Researcher: The target is the tellurite resistance protein TerB from Planctomycetota, possibly one domain of it: MPHLKQLKSELLSDGVISPNEVARIRRHIEQDGALDFDDVAFLVELIGEAGEVCPEFDELFLPLMRHVLLKDGKIDLDEQAILVEMLIAGGSIRPSELKLLRDLQIEATETTPGFEKLCQTLDAIPAR

The starting antibody Fv, with VH and VL each numbered sequentially, is: VH: QVQLVQSGAEVKKPGASVKVSCKGSGYTSTLDRFHWVRQAPGQRLEWIGEIREFSGFTRYNQKFKGRVTLTVDISASTAYMELSSLRSEDTAVYYCARQLFTEYYLDIWGQGTLVTVSS VL: DVVMTQSPLSLPVTPGEPASISCRSSQSLLGILPLLFFNWYLQKPGQSPQLLIYGASNRASGVPDRFSGSGSGTDFTLKISRVEAEDVGVYYCMQLLQVPSTFGQGTKVEIK

Folding the sequences together gives this model.
């Protein structure tokens, strides 16, 4: 995590996460080899602090979220919490985030009641 | 039993800086947050900012624009708030409070630190 | 900033009688989870604030069941079914969703 703090300040210098900056994040993650909740929490925090992210960010981010959150096949309170943070980070809920929640609901072997209620609530909101 | 213990009262002159510590005891998670809130005499509670324990990500109330710095010493389980360029209106009790990663409220508050700014 | 407006600001109560405090946010709390981030705190004389109600309606550990919270959208209510002497202090509503997090003005409850 200390190296992620320094990377954060470099990535957010102009408030935009560009494809070049996504490539830097990808190389950093590949060099470390270990993916955990601190890594996805960092990316969620970047969404909340950046003024704009690019499509390449989601191409990196969403598979990582899926991988980390389903590592043991379960959505417990920790996974639920990071998902809530993701949903509120950007000021609006993105379609890719809704798809991720649906995919996790289908793929997880266990979920929490809070996660199921979150999915129900999101299904009730008109897409678009 | 989790407790947040803050450093003692401070008396400062205008233009100085103050650094208040908040030591946690008991169990903490790397993803928990520490919040700082102040209360001037007779006034409402005012949120200053927050810091996530392990990542060090901070969010600040823009009212304090560049005058506040939040840090955490993970090995000492201690959060710090430094407020610079002190003014008389910064006289207040400063609180730290914890937000557990899985929760959306401030569950444990420190005892408060009175900071008095006078010439 | 989200402005939290409490009413009343001063609430003298006879022991054993009910009390009700309202809080209105200047805008609907963002997203589908507005209630998760709405909380009530009590600051007793000479003490730090303490959590009373979280998620608009859930009592914190150790809080007597005479306290209840409700609300939706922009309007939230804290009720005390039978005020006791130990309930005196200043009650604050708070939102933790949007930066900066904000508190209401406070409602001072006192025994008359």
């Amino acid at each position: 995590m200390p190296h992620l703090k320094q990377l954060k300040s470099e990535l957010l210098s102009d408030g935009v996460i560009s494809p070049n900056e996504v490539a830097r994040i990808r190389r950093h993650i590949e060099q470390d080899g270990a993916l955990d909740f601190d890594d996805v929490a960092f990316l969620v925090e970047l969404i909340g602090e950046a003024g704009e992210v690019c499509p390449e960010f989601d191409e990196l981010f969403l598979p990582l979220m899926r991988h980390v959150l389903l590592k043991d096949g379960k959505i417990d309170l920790d996974e639920q919490a990071i998902l809530v943070e993701m949903l509120i980070a950007g000021g609006s809920i993105r379609p890719s985030e809704l798809k991720l929640l649906r995919d996790l609901q289908i793929e997880a072997t266990e979920t929490t009641p809070g996660f199921e209620k979150l999915c129900q609530t999101l299904d009730a909101i008109p897409a678009r | 039993q989790v407790q947040l213990v803050q450093s003692g009262a401070e008396v400062k002159k205008p233009g100085a800086s103050v650094k208040v510590s908040c030591k946690g005891s008991g169990y903490t998670s790397t993803l928990d947050r520490f919040h700082w809130v102040r209360q001037a005499p007779g006034q409402r509670l005012e949120w200053i900012g927050e810091i996530r324990e392990f990542s060090g990500f901070t969010r600040y109330n823009q009212k304090f624009k560049g005058r506040v710095t939040l840090t955490v010493d993970i090995s000492a389980s201690t959060a710090y708030m430094e407020l610079s360029s002190l003014r008389s209106e910064d006289t207040a009790v400063y609180y730290c409070a914890r937000q557990l990663f899985t929760e959306y409220y401030l569950d444990i508050w420190g005892q408060g630190t009175l900071v008095t700014v006078s010439s | 900033d989200v402005v939290m407006t409490q009413s009343p600001l001063s609430l003298p109560v006879t022991p054993g009688e009910p009390a009700s405090i309202s809080c209105r946010s200047s805008q609907s709390l963002l997203g589908i989870l507005p209630l998760l981030f709405f909380n009530w705190y009590l600051q007793k004389p000479g003490q730090s604030p303490q959590l009373l109600i979280y998620g608009a309606s859930n009592r914190a550990s150790g809080v007597p069941d005479r306290f209840s919270g409700s609300g939706s959208g922009t309007d939230f209510t804290l009720k005390i079914s039978r005020v006791e002497a130990e309930d005196v202090g200043v009650y604050y509503c708070m939102q933790l969703l949007q930066v900066p997090s904000t508190f209401g003005q406070g409602t001072k409850v006192e025994i008359k």

Modeller: Every structure and binding effect discussed here is computed rather than measured.

Researcher: What does VH p.Thr102Ile/p.Tyr104Leu do in CDR-H3?

Modeller: Thr102 rests against target Leu77, and Tyr104 against target Val84. Predicted affinity falls sharply from the starting design. No reliable pose emerges, so I can only infer that shape matters here as well as hydrophobicity.

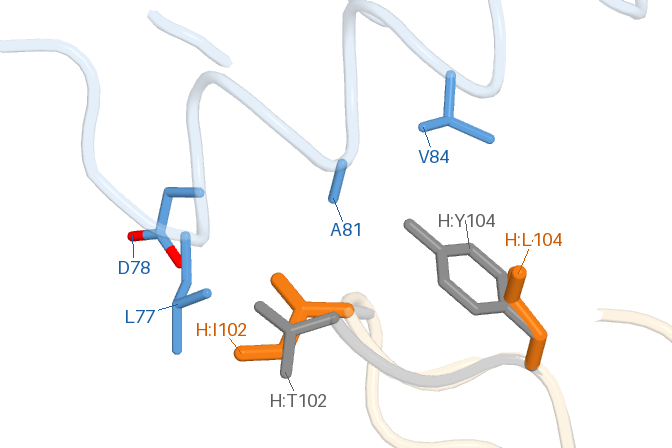
VH p.Thr102Ile/p.Tyr104Leu is overlaid on the earlier pose, with old side chains gray, new ones orange, and target Leu77, Asp78, Ala81 and Val84 blue. These views use one predicted model apiece and draw its polar contacts as dashes; the text counts only contacts that most of the models share.

Researcher: What about VH p.Arg33Ser/VL p.Leu33Ile, in CDR-H1 and CDR-L1?

Modeller: Arg33 forms a salt bridge with target Glu85, while Leu33 contacts target Leu118. The variant is predicted to bind more weakly. Isoleucine keeps the Leu118 contact, but serine finds no steady partner, making the lost charge pair the likelier cause.

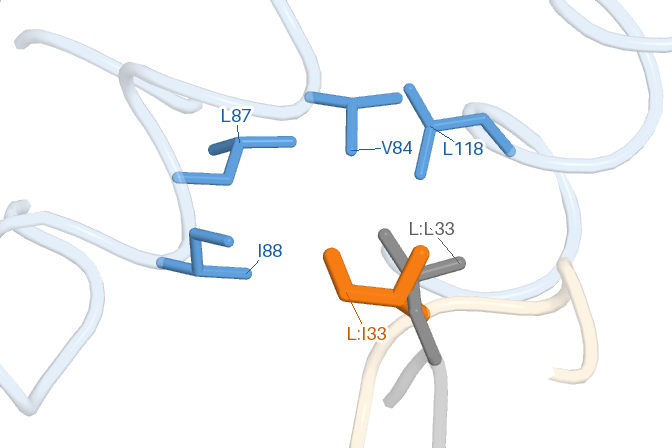
VL p.Leu33Ile is shown with target Val84, Leu87, Ile88 and Leu118.

Researcher: And VH p.Gly56Tyr/p.Phe101Asn?

Modeller: Gly56 in CDR-H2 grazes target Lys5, and Phe101 in CDR-H3 lies across target Asp78, Ala81 and Ile82. The predicted effect is strongly negative, with no dependable pose. A small polar amide may cover that helical surface poorly, though tyrosine could also be too bulky for glycine's place.

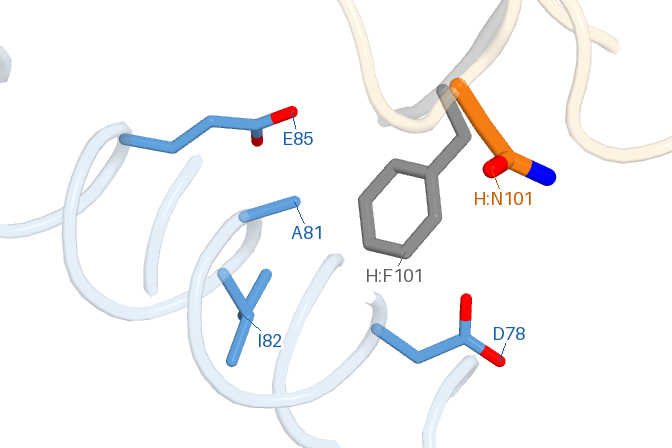
VH p.Phe101Asn is overlaid on the earlier pose beside target Asp78, Ala81, Ile82 and Glu85.

Researcher: How does VH p.Leu31Phe/p.Tyr104Phe fare?

Modeller: Leu31 in CDR-H1 only brushes target Phe37, Asp38 and Ala41; Tyr104 meets target Val84. The pair is computed to be highly unfavorable, and its placement is uncertain. Either the added bulk at 31 or the missing hydroxyl at 104 could be responsible.

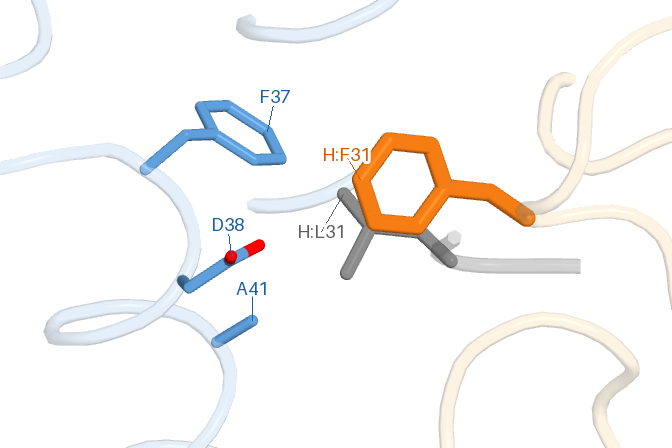
VH p.Leu31Phe appears with target Phe37, Asp38 and Ala41.

Researcher: What happens with VH p.Phe101Val/p.Tyr104Ile?

Modeller: Together, the original rings cover target Asp78, Ala81, Ile82 and Val84. Predicted affinity falls steeply, leaving the starting design as the incumbent. There is no trustworthy pose, but shorter, branched side chains probably cannot span the same stretch of helix.

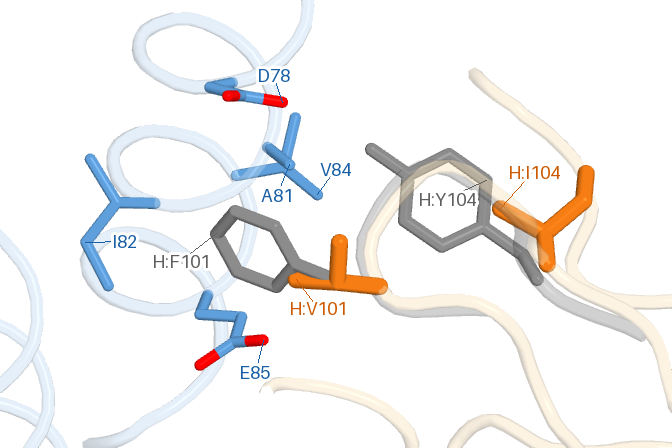
VH p.Phe101Val/p.Tyr104Ile is overlaid on the earlier pose near target Asp78, Ala81, Ile82 and Val84.

Researcher: What about VH p.Leu100Phe/p.Asp107Ala?

Modeller: Neither CDR-H3 residue has a steady target contact. This variant is predicted to bind more tightly and becomes the incumbent. The new residues also lack steady contacts, but VH Phe54 now meets target Ala41, and VH Phe57 reaches target Leu46. An indirect change in how the loops sit is plausible, though neither mutation can be credited alone.

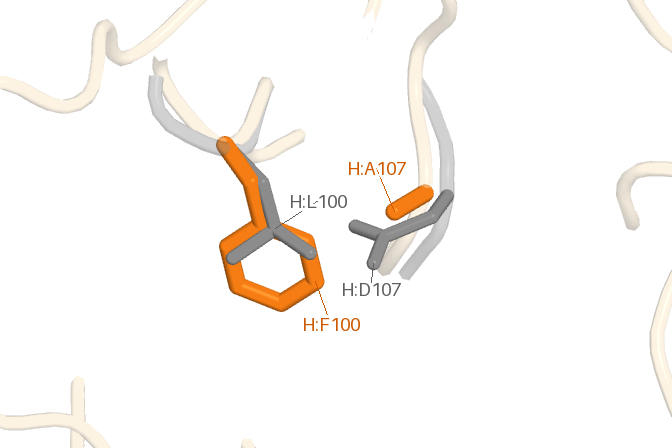
VH p.Leu100Phe/p.Asp107Ala is shown with no target residue near enough to draw.

Researcher: On that background, what does VH p.Leu31Tyr/VL p.Leu29Pro do?

Modeller: Leu31 skims target Phe37, Asp38 and Ala41, while Leu29 in CDR-L1 makes no lasting contact. Predicted affinity is essentially unchanged, so the incumbent stays. Tyr31 nevertheless settles against all three and hydrogen-bonds to Asp38's backbone and side chain, and VH Phe101 gains target Phe37. Pro29 remains unengaged. These contacts do not explain the flat result.

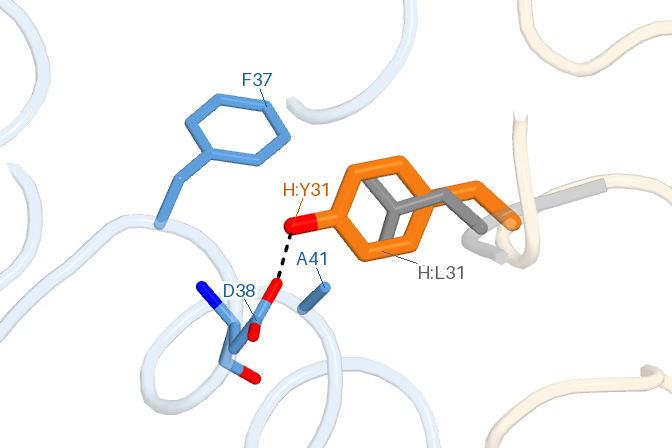
VH p.Leu31Tyr is drawn beside target Phe37, Asp38 and Ala41.

Researcher: And VH p.Gln99Glu/VL p.Leu29Pro?

Modeller: Neither Gln99 in CDR-H3 nor Leu29 consistently touches the target. The predicted effect is strongly negative, and no reliable pose results. Since the proline also appears in the preceding neutral variant, suspicion leans toward glutamate, whose charge might disturb CDR-H3 or repel the acidic target surface.

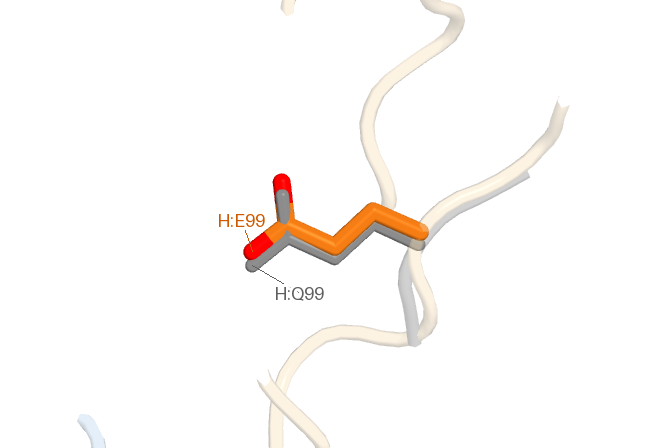
VH p.Gln99Glu appears with no target residue within drawing range.

Researcher: How about VH p.Phe101Tyr/VL p.Leu33Asn?

Modeller: In the incumbent, Phe101 contacts target Asp78 and Ala81, and Leu33 contacts target Leu118. The variant is predicted to bind far more weakly. Its pose is unresolved, but both mutations add polar groups that may be costly to bury.

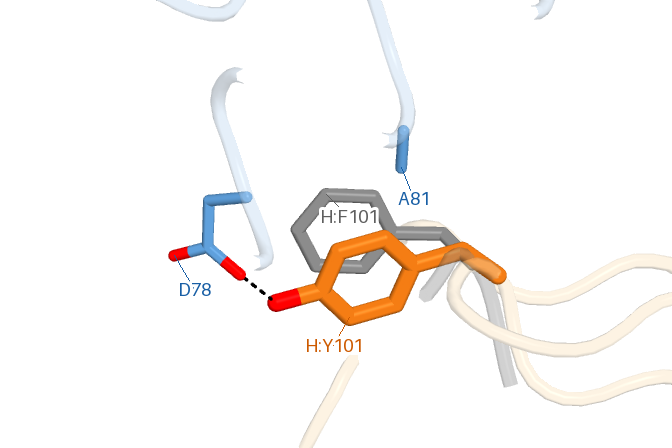
VH p.Phe101Tyr is shown with target Asp78 and Ala81.

Researcher: What does VH p.Ser55Asn/p.Phe101Tyr give?

Modeller: Ser55 in CDR-H2 hydrogen-bonds to target Glu45, while Phe101 sits on target Asp78 and Ala81. Predicted affinity falls a long way, again without a dependable pose. The longer asparagine might spoil that hydrogen bond, or the tyrosine might be poorly tolerated.

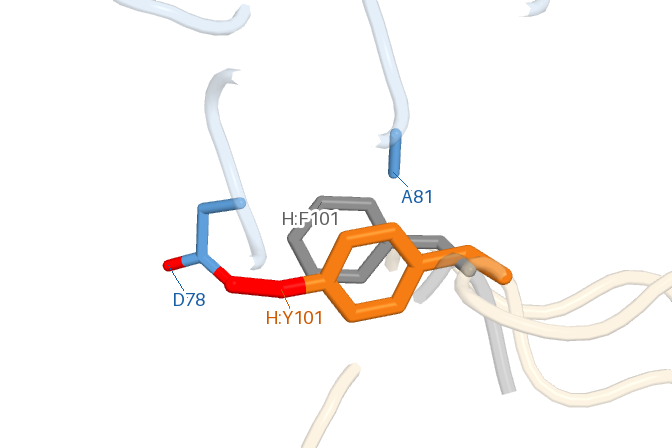
Target Asp78 and Ala81 are drawn beside VH p.Phe101Tyr.

Researcher: And VH p.Phe57Ile/p.Phe101Tyr?

Modeller: Phe57 in CDR-H2 lies among target Lys8, Phe42, Glu45, Leu46 and Glu49; Phe101 has the same partners as before. This is computed to be very unfavorable, with no convincing placement. Every Tyr101 variant fares badly, suggesting that its hydroxyl fits poorly near target Asp78, although each carries another potentially damaging mutation.

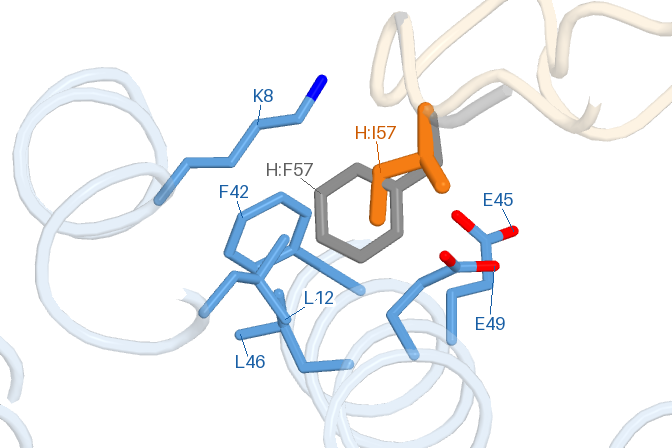
VH p.Phe57Ile appears among target Lys8, Leu12, Phe42, Glu45, Leu46 and Glu49.

Researcher: What about VH p.Phe57Lys/VL p.Ile32Thr?

Modeller: Phe57 occupies that same patch, and Ile32 in CDR-L1 touches target Ile93. The predicted effect is large and negative, and the pose is uncertain. Lysine could complement the nearby glutamates, but probably cannot replace a ring against Phe42 and Leu46. Threonine may also sacrifice nonpolar contact.

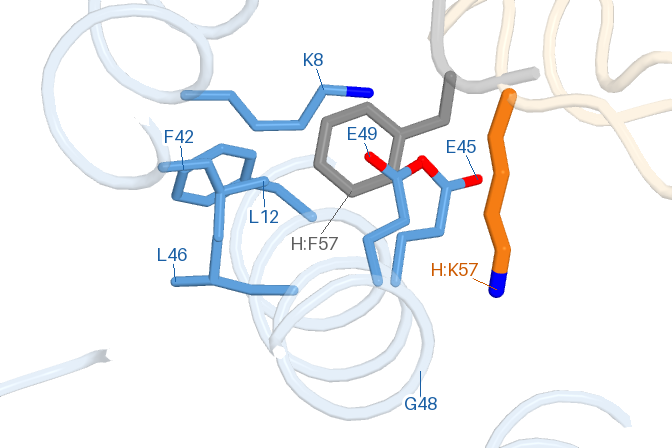
VH p.Phe57Lys is shown with target Lys8, Phe42, Glu45, Leu46 and Glu49.

Researcher: How does VH p.Leu31Tyr/p.Gly56Glu fare?

Modeller: Leu31 lightly touches target Phe37, Asp38 and Ala41, and Gly56 makes a backbone hydrogen bond with target Lys8. Predicted affinity rises, and both mutations join the incumbent. Tyr31 presses against target Phe37 and Ala41 and hydrogen-bonds to Asp38, while Glu56 only grazes target Lys5 and Lys8. Elsewhere, VH Arg59 gains a salt bridge with target Glu49, VH Phe101 reaches target Phe37, and VH Thr102 meets target Ala81.

Tyrosine seems suited to its patch, offering a ring for the nonpolar residues and a hydroxyl for the carboxylate. Glutamate may add a loose attraction to the lysines. Since Tyr31 gives no predicted gain alongside VL Pro29, the credit belongs to this pair together.

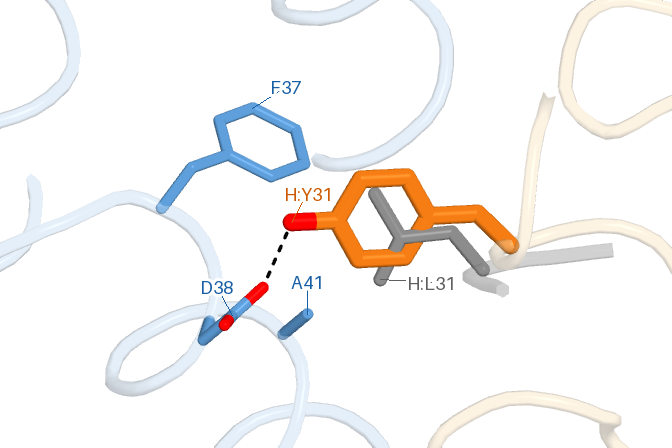
Target Phe37, Asp38 and Ala41 are shown around VH p.Leu31Tyr.

Researcher: From there, what does VH p.Phe57Ile/p.Tyr104Phe do?

Modeller: Phe57 now touches target Leu12 as well as Lys8, Phe42, Glu45, Leu46 and Glu49; Tyr104 still meets target Val84. The variant is predicted to bind much more weakly. Phe104 keeps Val84, but Ile57 loses the hydrophobic Leu12, Phe42 and Leu46. New contacts from VH Tyr31 to target Asp38, and from VL Leu33 to target Val84 and Leu118, do not compensate. Lost packing at 57 is a likely cause, though removing the hydroxyl at 104 may contribute.

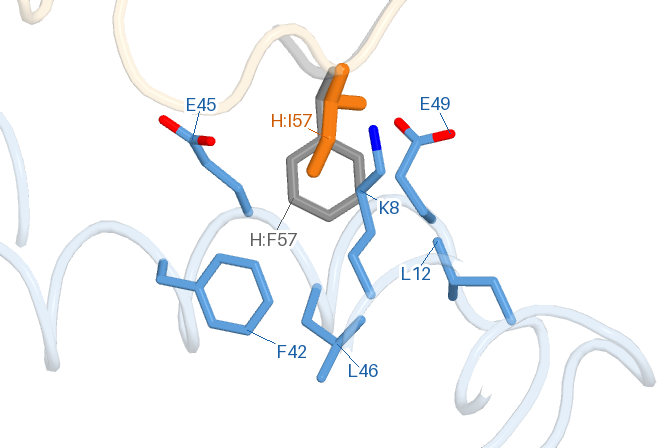
VH p.Phe57Ile is drawn with target Lys8, Leu12, Phe42, Glu45, Leu46 and Glu49.

Researcher: Which design is best overall?

Modeller: The one carrying VH p.Leu31Tyr/p.Gly56Glu/p.Leu100Phe/p.Asp107Ala, with VL unchanged. It is predicted to bind far more tightly than the start, with moderate confidence in its modelled interface.

Its sequence is: VH: QVQLVQSGAEVKKPGASVKVSCKGSGYTSTYDRFHWVRQAPGQRLEWIGEIREFSEFTRYNQKFKGRVTLTVDISASTAYMELSSLRSEDTAVYYCARQFFTEYYLAIWGQGTLVTVSS VL: DVVMTQSPLSLPVTPGEPASISCRSSQSLLGILPLLFFNWYLQKPGQSPQLLIYGASNRASGVPDRFSGSGSGTDFTLKISRVEAEDVGVYYCMQLLQVPSTFGQGTKVEIK

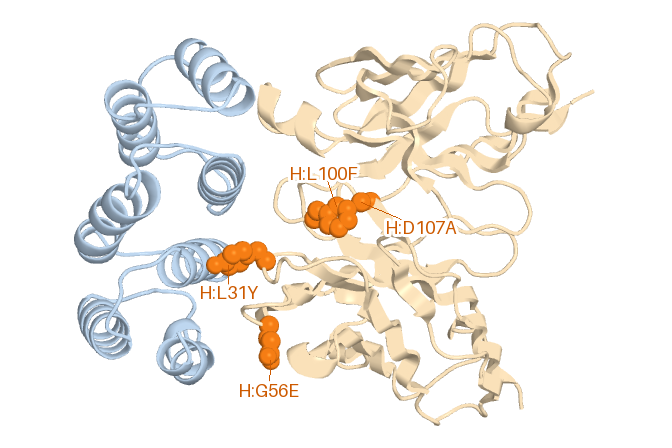
The whole complex shows the target in pale blue, the binder in pale orange, and side chains that differ from the start as orange spheres.

Researcher: What does this target want from a binder?

Modeller: The predictions favor aromatic side chains against its helices. In VH, Phe57 covers the patch around target Phe42 and Leu46, Phe101 spans target Phe37, Asp78, Ala81 and Ile82, and Tyr104 meets target Val84. VH Tyr31 and Phe54 engage target Asp38 and Ala41. VH Thr102 adds contact with target Leu77, while VL Phe37 and Leu97 give target Ile88 nonpolar cover.

The favored design also supplies partners for the target's acidic residues: VH Arg33 and Arg52 for Glu85, VH Arg59 for Glu49, and the VH Ser55 hydroxyl for Glu45. Within VH, Phe100 with Ala107, and Tyr31 with Glu56, are supported only as pairs.

The predictions argue against removing VH Arg33, placing an acid at VH 99, or replacing the rings at VH 57, 101 and 104, even with close relatives, although each of these warnings rests on paired mutations.